The target is the flagellar protein FliS from an unclassified Hydrogenobaculum.

Target sequence: MYQNLKDSYVENMLFSANPLQLIIIAYDKAIEFMELAIEAIDAGLDNIDNLIKKCEYITKATEAVAILHDSLNFEKGGQVAKDLSNFYRVILEGLLIANQKNDKELLQNMIMMLSGVKQAWEELERREYGSKSVATEKAAPAV

Starting antibody Fv, numbered sequentially along each chain: VH: QVQLQQSGTELVMPGASVKMSCKASGYTLTNHDMHWVKQRPGQGLEWIGSIKPKDGSTSHNEKFKGKATLTVDESSSTAYMQLSSLTSEDSAVYFCSRYRLSSKSLDYWGQGTSVTVSS VL: DIVLTQSPAILSVSPGERVSFSCRASQNIGFSLHWYQQRTNESPRLIIKYYNRLESGIPSRFSGSGSGTDFTLSINSVESEDIADYYCQQVLELPYTFGGGTKLELK

Predicted structure:
């Protein structure tokens, strides 16, 4: 998966502004909301406020991953886009299950999976946009 | 409210070992890695290493391998660092800090443990 | 190891002035740089994540910019509570490293 991010997906994104920052931010938000969901579970779901927080955080994580999934360009992304689509669908299904079962272990596993893929995006950003000033940033395209 | 409470000041002899503690409250210790940072008087910050409390695995700055040993006790929500074979170079303030994976940042810090190695 | 060089070592300013802190990396670190504030006799406090993302609870007078090897922290109107040491940290690769720090003081 990580090597495939380099080939066709990069070529499509380099035609556009620096969309890698927006992708990385979406990963960060998904991971952060999963972390907060875990904390809400640990605080005790007998408390209705914690139950509401857990559901809200998992929903927000789901929204972030859904945006990543819906932004894929299969026409230009080829196999990389297909691999990412499968990855995001696994995460989205896992978030549904984790929310239903209050499964902290599943949330932790998905955080690790997202963090691993995020690292590949960060490496790509470093190579392609590392010297870019704020003044040269452009609007992010669909990914 | 997240707090990291560190053990008190240590005055120790050269060649000895010291074990300091970092008690976490306001969150579940195993949800976040714990990082340790050294600060010598009048100098900057130096990353020592980290521990994943969930499985006890560690990562060290090569400079501190063999010097610093990181452990956790989940039942007491406490992380520990032991410094061995102390020299005057080890006289410093040592911080524990909670690691946030989403930003790779240290978002909460203990108050520091001061170690003075008598010469 | 990635070396971070902060300059100047000391900044002396009057309240209300704009100030900028420089951090230069020994290699391209992309955007993987954080800023910490440490007041006298206190622990460090995270203020900026990933070069320009303000940590929750940090005043908007703080801002960050840069990329690659050159990064800047700015305070657009210094207040007395901002008197502290400021450190950059790279998080691209282990071992994570900090800059040597810049001390902000009042004239």
């Amino acid at each position: 998966m990580y090597q495939n991010l380099k080939d066709s997906y990069v070529e499509n994104m380099l035609f556009s502004a620096n969309p890698l920052q927006l992708i990385i931010i979406a990963y960060d938000k998904a991971i952060e909301f999963m972390e907060l969901a875990i904390e809400a579970i640990d605080a005790g779901l007998d408390n209705i406020d914690n139950l509401i927080k857990k559901c809200e955080y998992i929903t927000k994580a789901t929204e972030a991953v859904a945006i990543l999934h819906d932004s894929l360009n299969f026409e230009k992304g080829g196999q990389v886009a297909k691999d990412l689509s499968n990855f995001y669908r696994v995460i989205l299904e896992g978030l549904l299950i984790a929310n239903q079962k209050n499964d902290k272990e599943l949330l932790q596993n998905m955080i690790m999976m997202l963090s691993g893929v995020k690292q590949a995006w960060e490496e790509l950003e470093r190579r392609e946009y590392g010297s870019k000033s704020v003044a040269t940033e452009k609007a992010a395209p669909a990914v | 409210q997240v707090q990291l409470q560190q053990s008190g000041t240590e005055l120790v002899m050269p060649g000895a070992s010291v074990k300091m503690s970092c008690k976490a409250s306001g969150y579940t210790l195993t949800n976040h890695d714990m990082h340790w940072v050294k600060q010598r008087p009048g100098q900057g910050l130096e990353w020592i290493g980290s521990i994943k409390p969930k499985d006890g695995s560690t990562s060290h700055n090569e400079k501190f391998k063999g010097k610093a040993t990181l452990t956790v006790d989940e039942s007491s929500s406490t992380a520990y660092m032991q410094l061995s074979s102390l020299t005057s170079e080890d006289s410093a303030v040592y911080f524990c800090s909670r690691y946030r994976l989403s930003s790779k940042s240290l978002d909460y810090w203990g108050q520091g443990t001061s170690v003075t190695v008598s010469s | 190891d990635i070396v971070l060089t902060q300059s100047p070592a000391i900044l002396s300013v009057s309240p209300g002035e704009r100030v900028s802190f420089s951090c230069r990396a020994s290699q391209n670190i992309g955007f993987s740089l954080h800023w910490y504030q440490q007041r006298t006799n206190e622990s460090p406090r995270l203020i900026i994540k990933y070069y320009n993302r303000l940590e929750s609870g940090i005043p908007s007078r703080f801002s960050g910019s840069g990329s690659g090897t050159d990064f800047t922290l700015s305070i657009n109107s210094v207040e007395s509570e901002d008197i502290a040491d400021y450190y950059c940290q790279q998080v691209l690769e282990l071992p994570y490293t900090f800059g040597g720090g810049t001390k902000l003081e009042l004239k």

All structures and binding effects here come from computation, and none has been measured.

What happens with valine in place of heavy-chain Tyr27 and serine in place of heavy-chain Asn31, both in CDR-H1?

Result: Predicted binding is improved, and both substitutions carry forward. Tyr27 has no steady contact, whereas valine packs against the target's Glu39, and serine keeps asparagine's hydrogen bond to target Asp42. Heavy-chain Arg100 gains salt bridges to target Glu35 and Glu39, though heavy-chain Lys54 loses a hydrogen bond to target Gln108. Smaller side chains may let the loop settle closer, but neither can take the credit alone.

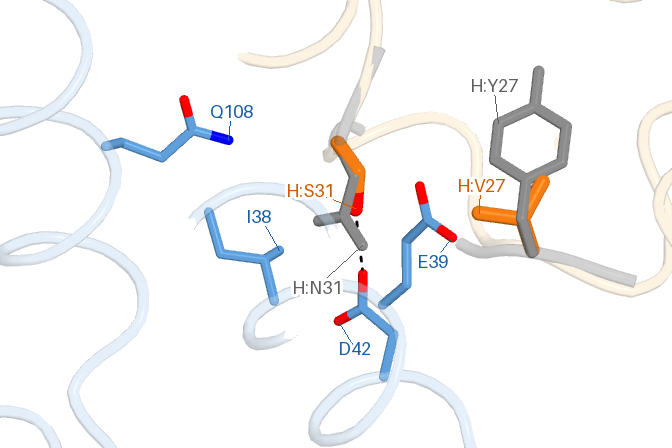
Heavy-chain Val27 and Ser31 near target Glu39 and Asp42, with the old binder overlaid on the new pose; in the close-ups, old side chains are gray, new ones orange and target residues blue. The close-ups each come from a single predicted structure, whose polar contacts are dashed; a bond that most other predictions lack is treated as absent in the text.

How does the design fare with glutamate in place of heavy-chain Lys104, in CDR-H3?

Result: It comes out far behind in the prediction. Lysine forms a salt bridge with the target's Glu122, while the glutamate design has no reliable pose. Replacing an attraction with two neighboring negative charges is the likely cause.

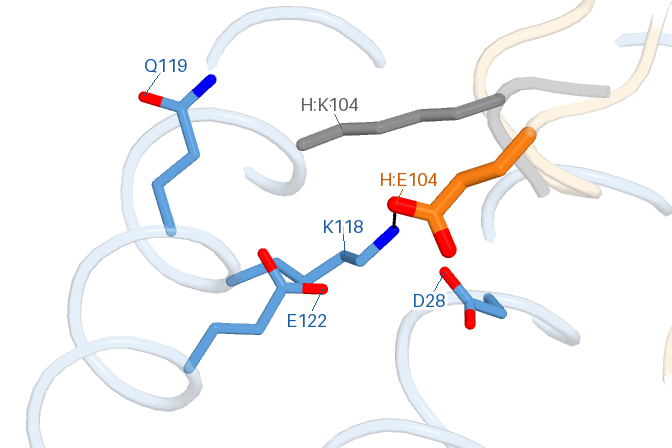
Glutamate in place of heavy-chain Lys104, with target Lys118 and Glu122.

And glutamate in place of heavy-chain Ser102, in the same loop?

Result: This design is far inferior by the score, and the model cannot place it with confidence. Serine nestles against target Ile31 and Glu32 and hydrogen bonds to Glu35, while its backbone bonds to Glu35 and Lys118. Glutamate is probably too large for this spot, and it brings negative charge to an acidic surface.

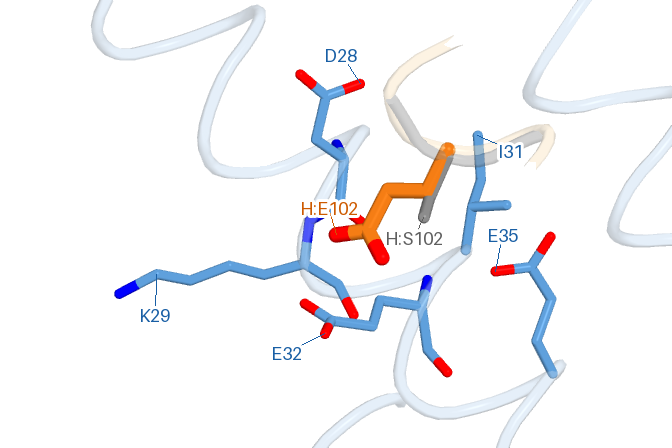
Heavy-chain Glu102, laid onto the earlier pose, near target Ile31, Glu32 and Glu35.

What about tryptophan in place of heavy-chain Arg100, in CDR-H3, with serine in place of light-chain Asn52, in CDR-L2?

Result: The design is expected to be a weaker binder. Tryptophan packs on target Glu35 and Leu36 but gives up arginine's salt bridges to Glu35 and Glu39. Heavy-chain His32 also loses hold of Glu39. Neither residue at light-chain position 52 makes steady contact, so the lost charge pairing is the likelier explanation.

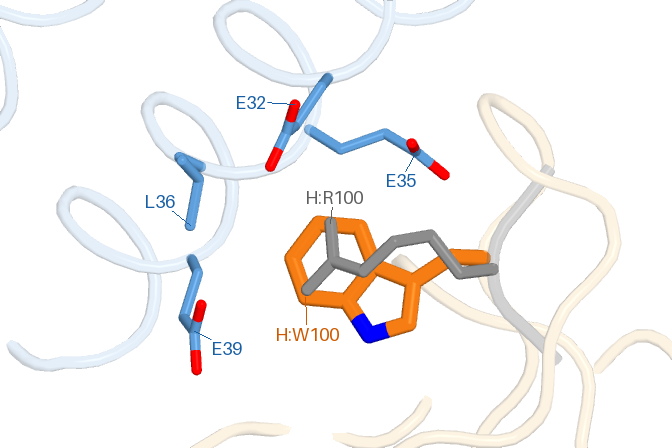
Tryptophan in place of heavy-chain Arg100, with target Glu35, Leu36 and Glu39.

What does isoleucine in place of heavy-chain Leu101 do in CDR-H3?

Result: It comes out ahead in the prediction and joins the best design so far. Both residues make a backbone hydrogen bond to target Glu35, but isoleucine also packs against the target's Ile31 and Ile111. Branching closer to the backbone seems to suit this hydrophobic patch between helices.

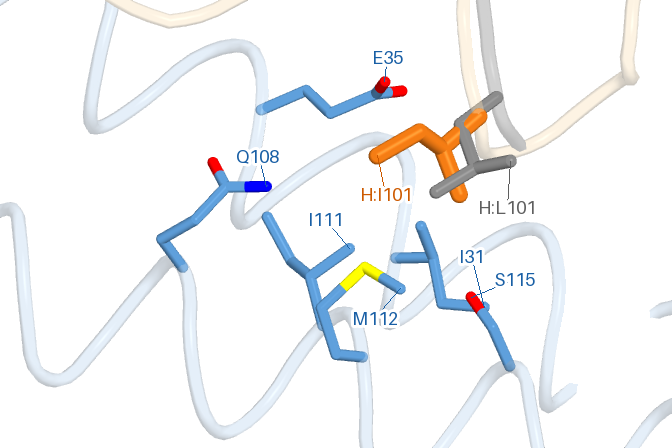
Isoleucine in place of heavy-chain Leu101, with target Ile31, Glu35 and Ile111.

In CDR-L1, what follows from phenylalanine in place of light-chain Asn28 and threonine in place of light-chain Gly30?

Result: Predicted binding is sharply reduced. Asparagine hydrogen bonds to and packs on target Arg126, and glycine just grazes Arg126 and Gly130. With both replaced, no dependable pose emerges. The loop may lack room for the added bulk, though either substitution could be responsible.

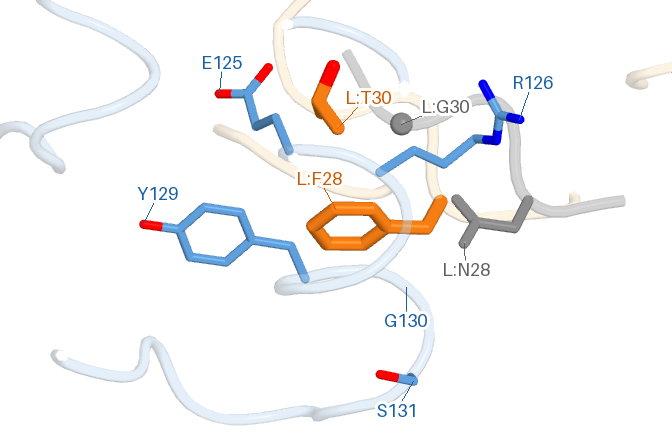
Light-chain Phe28 and Thr30, with target Arg126, Tyr129 and Gly130.

Back in CDR-H1, how do valine in place of heavy-chain Thr28 and phenylalanine in place of heavy-chain His32 perform?

Result: The pair is superior by the score, and both are kept. Valine packs on target Asp42, where threonine has no steady contact in the preceding design. Phenylalanine gives up histidine's hydrogen bond to target Glu39 and makes no lasting contact itself, while heavy-chain Ser31 gains a hydrogen bond to the target's Lys104. The loop may sit better overall, but the two contributions cannot be separated.

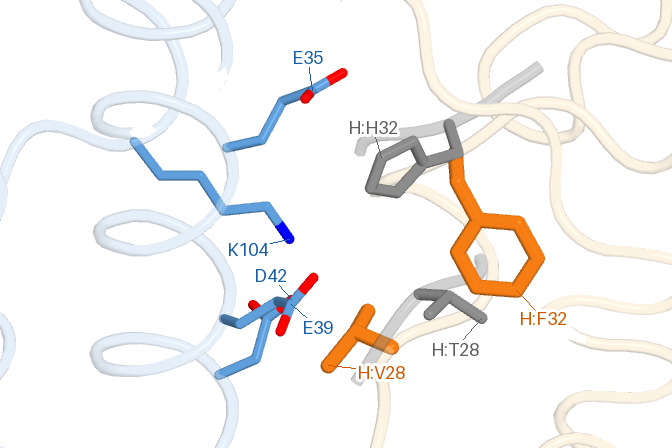
Heavy-chain Val28 and Phe32, with target Glu39, Asp42 and Lys104.

What if two starting residues return, threonine in place of heavy-chain Val28 and asparagine in place of heavy-chain Ser31?

Result: This design is expected to be a much weaker binder. Threonine trades valine's packing on target Asp42 for a hydrogen bond. Asparagine keeps serine's bond to Asp42, loses the one to target Lys104, and adds a bond to Gln108 and packing on Ile38. These reasonable-looking contacts do not explain so large a drop.

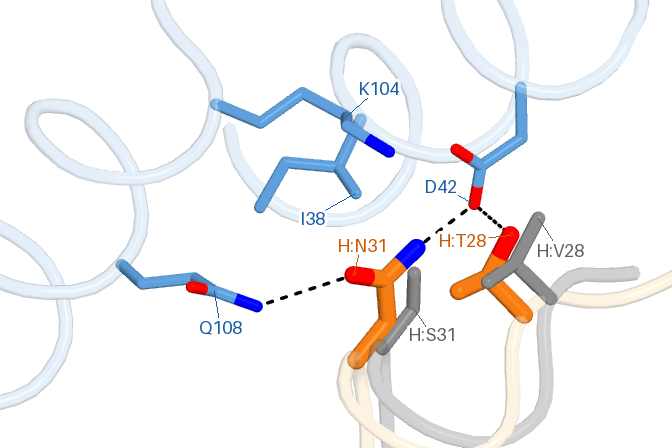
Heavy-chain Thr28 and Asn31, with target Ile38, Asp42, Lys104 and Gln108.

What comes of glutamate in place of heavy-chain Lys104 when paired with lysine in place of light-chain Ser32, in CDR-L1?

Result: Predicted binding is essentially unchanged, and the best design so far stands. The pose shifts, and the new glutamate sits near the like charge of target Glu122. Light-chain Lys32, however, forms a salt bridge with Glu122, where serine had no steady contact. Since the glutamate alone fared so poorly earlier, this suggests that the light chain can supply the missing positive partner.

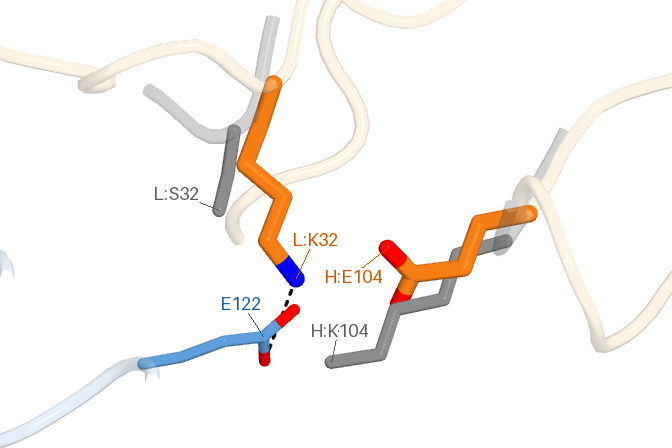
Heavy-chain Glu104 and light-chain Lys32, with target Glu122.

How does lysine in place of light-chain Ser32 work alongside leucine in place of light-chain Phe31?

Result: The design falls behind in the prediction. Lysine again pairs with target Glu122, but leucine packs on Gln21 instead of phenylalanine's partners, Glu125 and Tyr129. The pose shifts, and light-chain Tyr50 loses its hydrogen bond to Glu122. The added salt bridge apparently cannot offset these losses.

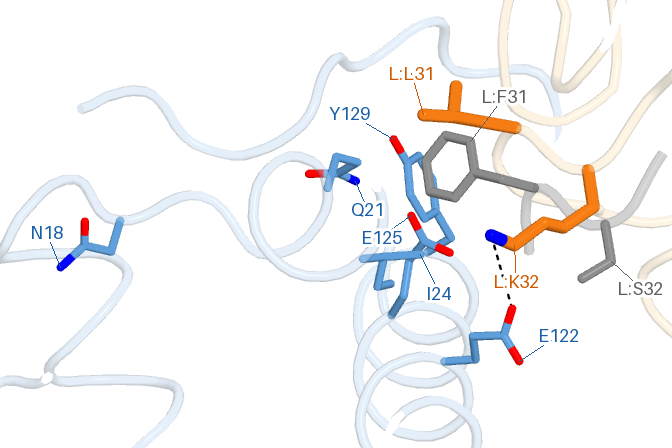
Light-chain Leu31 and Lys32, with target Gln21, Glu122, Glu125 and Tyr129.

And lysine in place of light-chain Ser32 with asparagine in place of heavy-chain Arg98, in CDR-H3?

Result: Predicted binding is reduced. Lysine still reaches target Glu122, but asparagine has no steady contact where arginine formed a salt bridge to Glu39. In the shifted pose, heavy-chain Arg100 and Lys54 also lose salt bridges, to target Glu35 and Glu105 respectively. Weaker charge pairing along the heavy chain plausibly outweighs the gain.

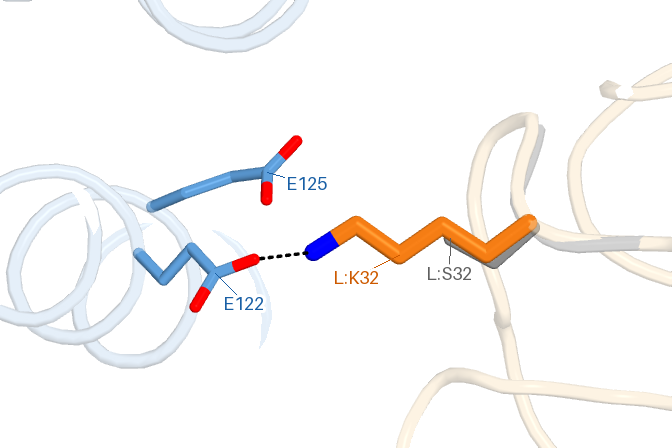
Light-chain Lys32 near target Glu122 and Glu125, with the old binder overlaid on the new pose.

What happens when asparagine in place of heavy-chain Arg98 meets leucine in place of light-chain Phe31?

Result: The combination is far inferior by the score. The salt bridge to target Glu39 disappears, and leucine again packs on Gln21 rather than Glu125 and Tyr129. Light-chain hydrogen bonds to target Glu122 and Arg126 go too. Loosening both ends of the interface at once may explain the size of the drop.

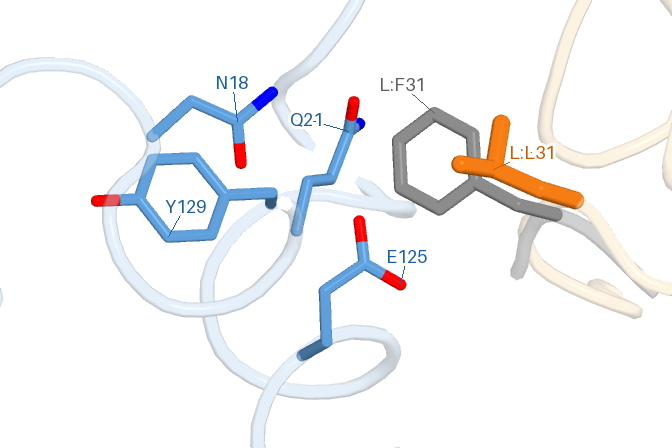
Leucine in place of light-chain Phe31, with target Gln21, Glu125 and Tyr129.

How do aspartate in place of light-chain Asn28 and tyrosine in place of light-chain Phe31 compare?

Result: A weaker binder is expected. Aspartate only brushes target Gly130, losing the packing and backbone hydrogen bond that asparagine has with Arg126. Tyrosine keeps Glu125 and picks up Gln21 but leaves Tyr129. Both substitutions look conservative, yet together they seem to unseat the loop.

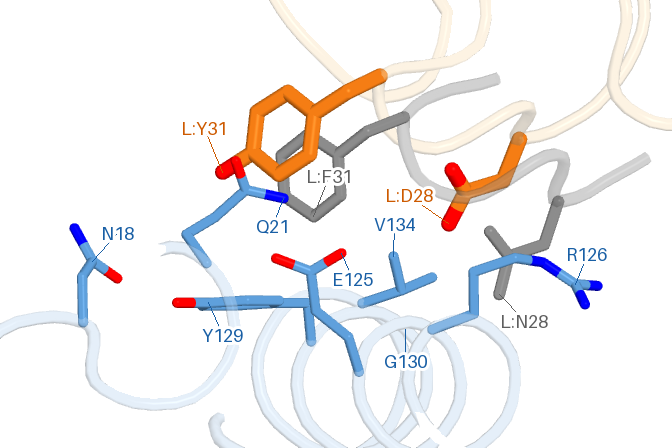
Light-chain Asp28 and Tyr31, with target Gln21, Glu125, Arg126, Tyr129 and Gly130.

What about asparagine in place of heavy-chain Ser31 with arginine in place of heavy-chain Ser102?

Result: Predicted binding is greatly reduced, and the pose becomes uncertain. The serines had hydrogen bonded to target Asp42 and Lys104, and to Glu35 and Lys118, respectively. With both glutamate and arginine faring poorly at position 102, size may matter more there than charge, although Asn31 could share the blame.

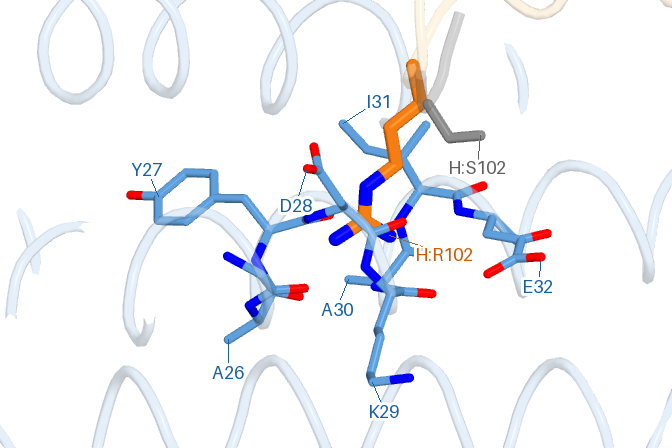
Heavy-chain Arg102, laid onto the earlier pose, near target Asp28, Ile31 and Glu32.

What is the effect of serine in place of light-chain Gly30 on its own?

Result: It is inferior by the score. Glycine scarcely meets target Arg126, while serine adds a hydrogen bond to Glu125. But the pose shifts, costing light-chain Asn28 its backbone bond to Arg126 and the heavy chain its salt bridges to target Glu35 and Glu105. Glycine's small size or flexibility probably helps the loop fit.

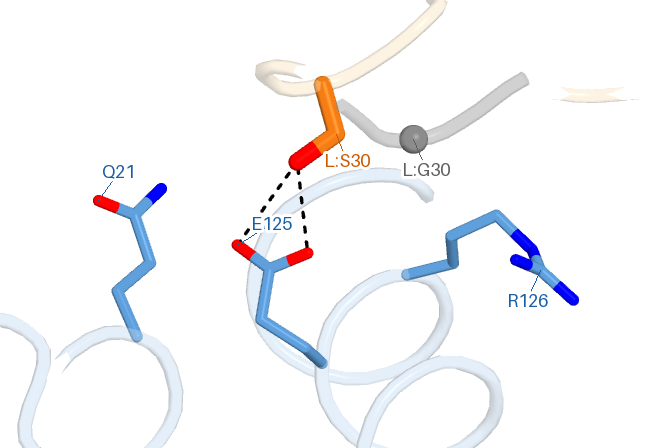
Serine in place of light-chain Gly30, with target Gln21, Glu125 and Arg126.

The best design overall carries heavy-chain Val27, Val28, Ser31, Phe32 and Ile101, with the light chain unchanged. It comes out far ahead of the start in the prediction, with a confidently modelled interface.

Final sequence: VH: QVQLQQSGTELVMPGASVKMSCKASGVVLTSFDMHWVKQRPGQGLEWIGSIKPKDGSTSHNEKFKGKATLTVDESSSTAYMQLSSLTSEDSAVYFCSRYRISSKSLDYWGQGTSVTVSS VL: DIVLTQSPAILSVSPGERVSFSCRASQNIGFSLHWYQQRTNESPRLIIKYYNRLESGIPSRFSGSGSGTDFTLSINSVESEDIADYYCQQVLELPYTFGGGTKLELK

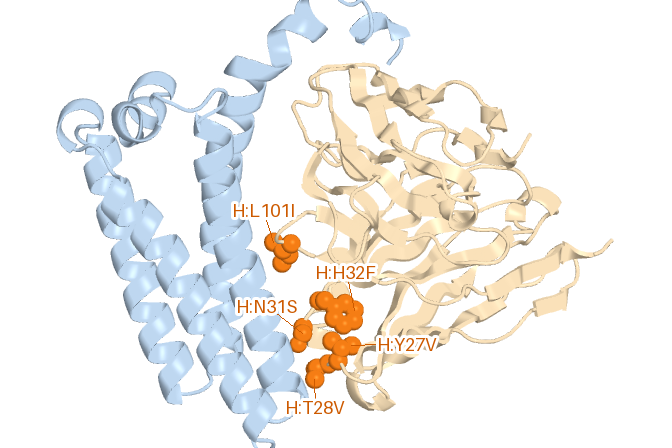
The whole final complex, with the target pale blue, the binder pale orange and side chains that differ from the start as orange spheres.

Against this target, the predictions favor positive charges facing its acidic helices: heavy-chain Arg98 and Arg100 at Glu39 and Glu35, heavy-chain Lys54 at Glu105, light-chain Arg53 at Asp28, and a lysine at Glu122, supplied by heavy-chain position 104. They also favor compact heavy-chain residues, with Ile101 on the target's Ile31 and Ile111, Ser102 beside it, and Val28 and Ser31 at target Asp42. On the light chain, they favor keeping Asn28 at target Arg126, glycine at position 30, Phe31 against Glu125 and Tyr129, and Tyr50 bonded to Lys118 and Glu122.

They disfavor uncompensated negative charge near target Glu122, removal of the CDR-H3 arginines, and larger side chains at heavy-chain position 102 or light-chain position 30. A new contact appears to be worth little if it moves the antibody off the ones it already has.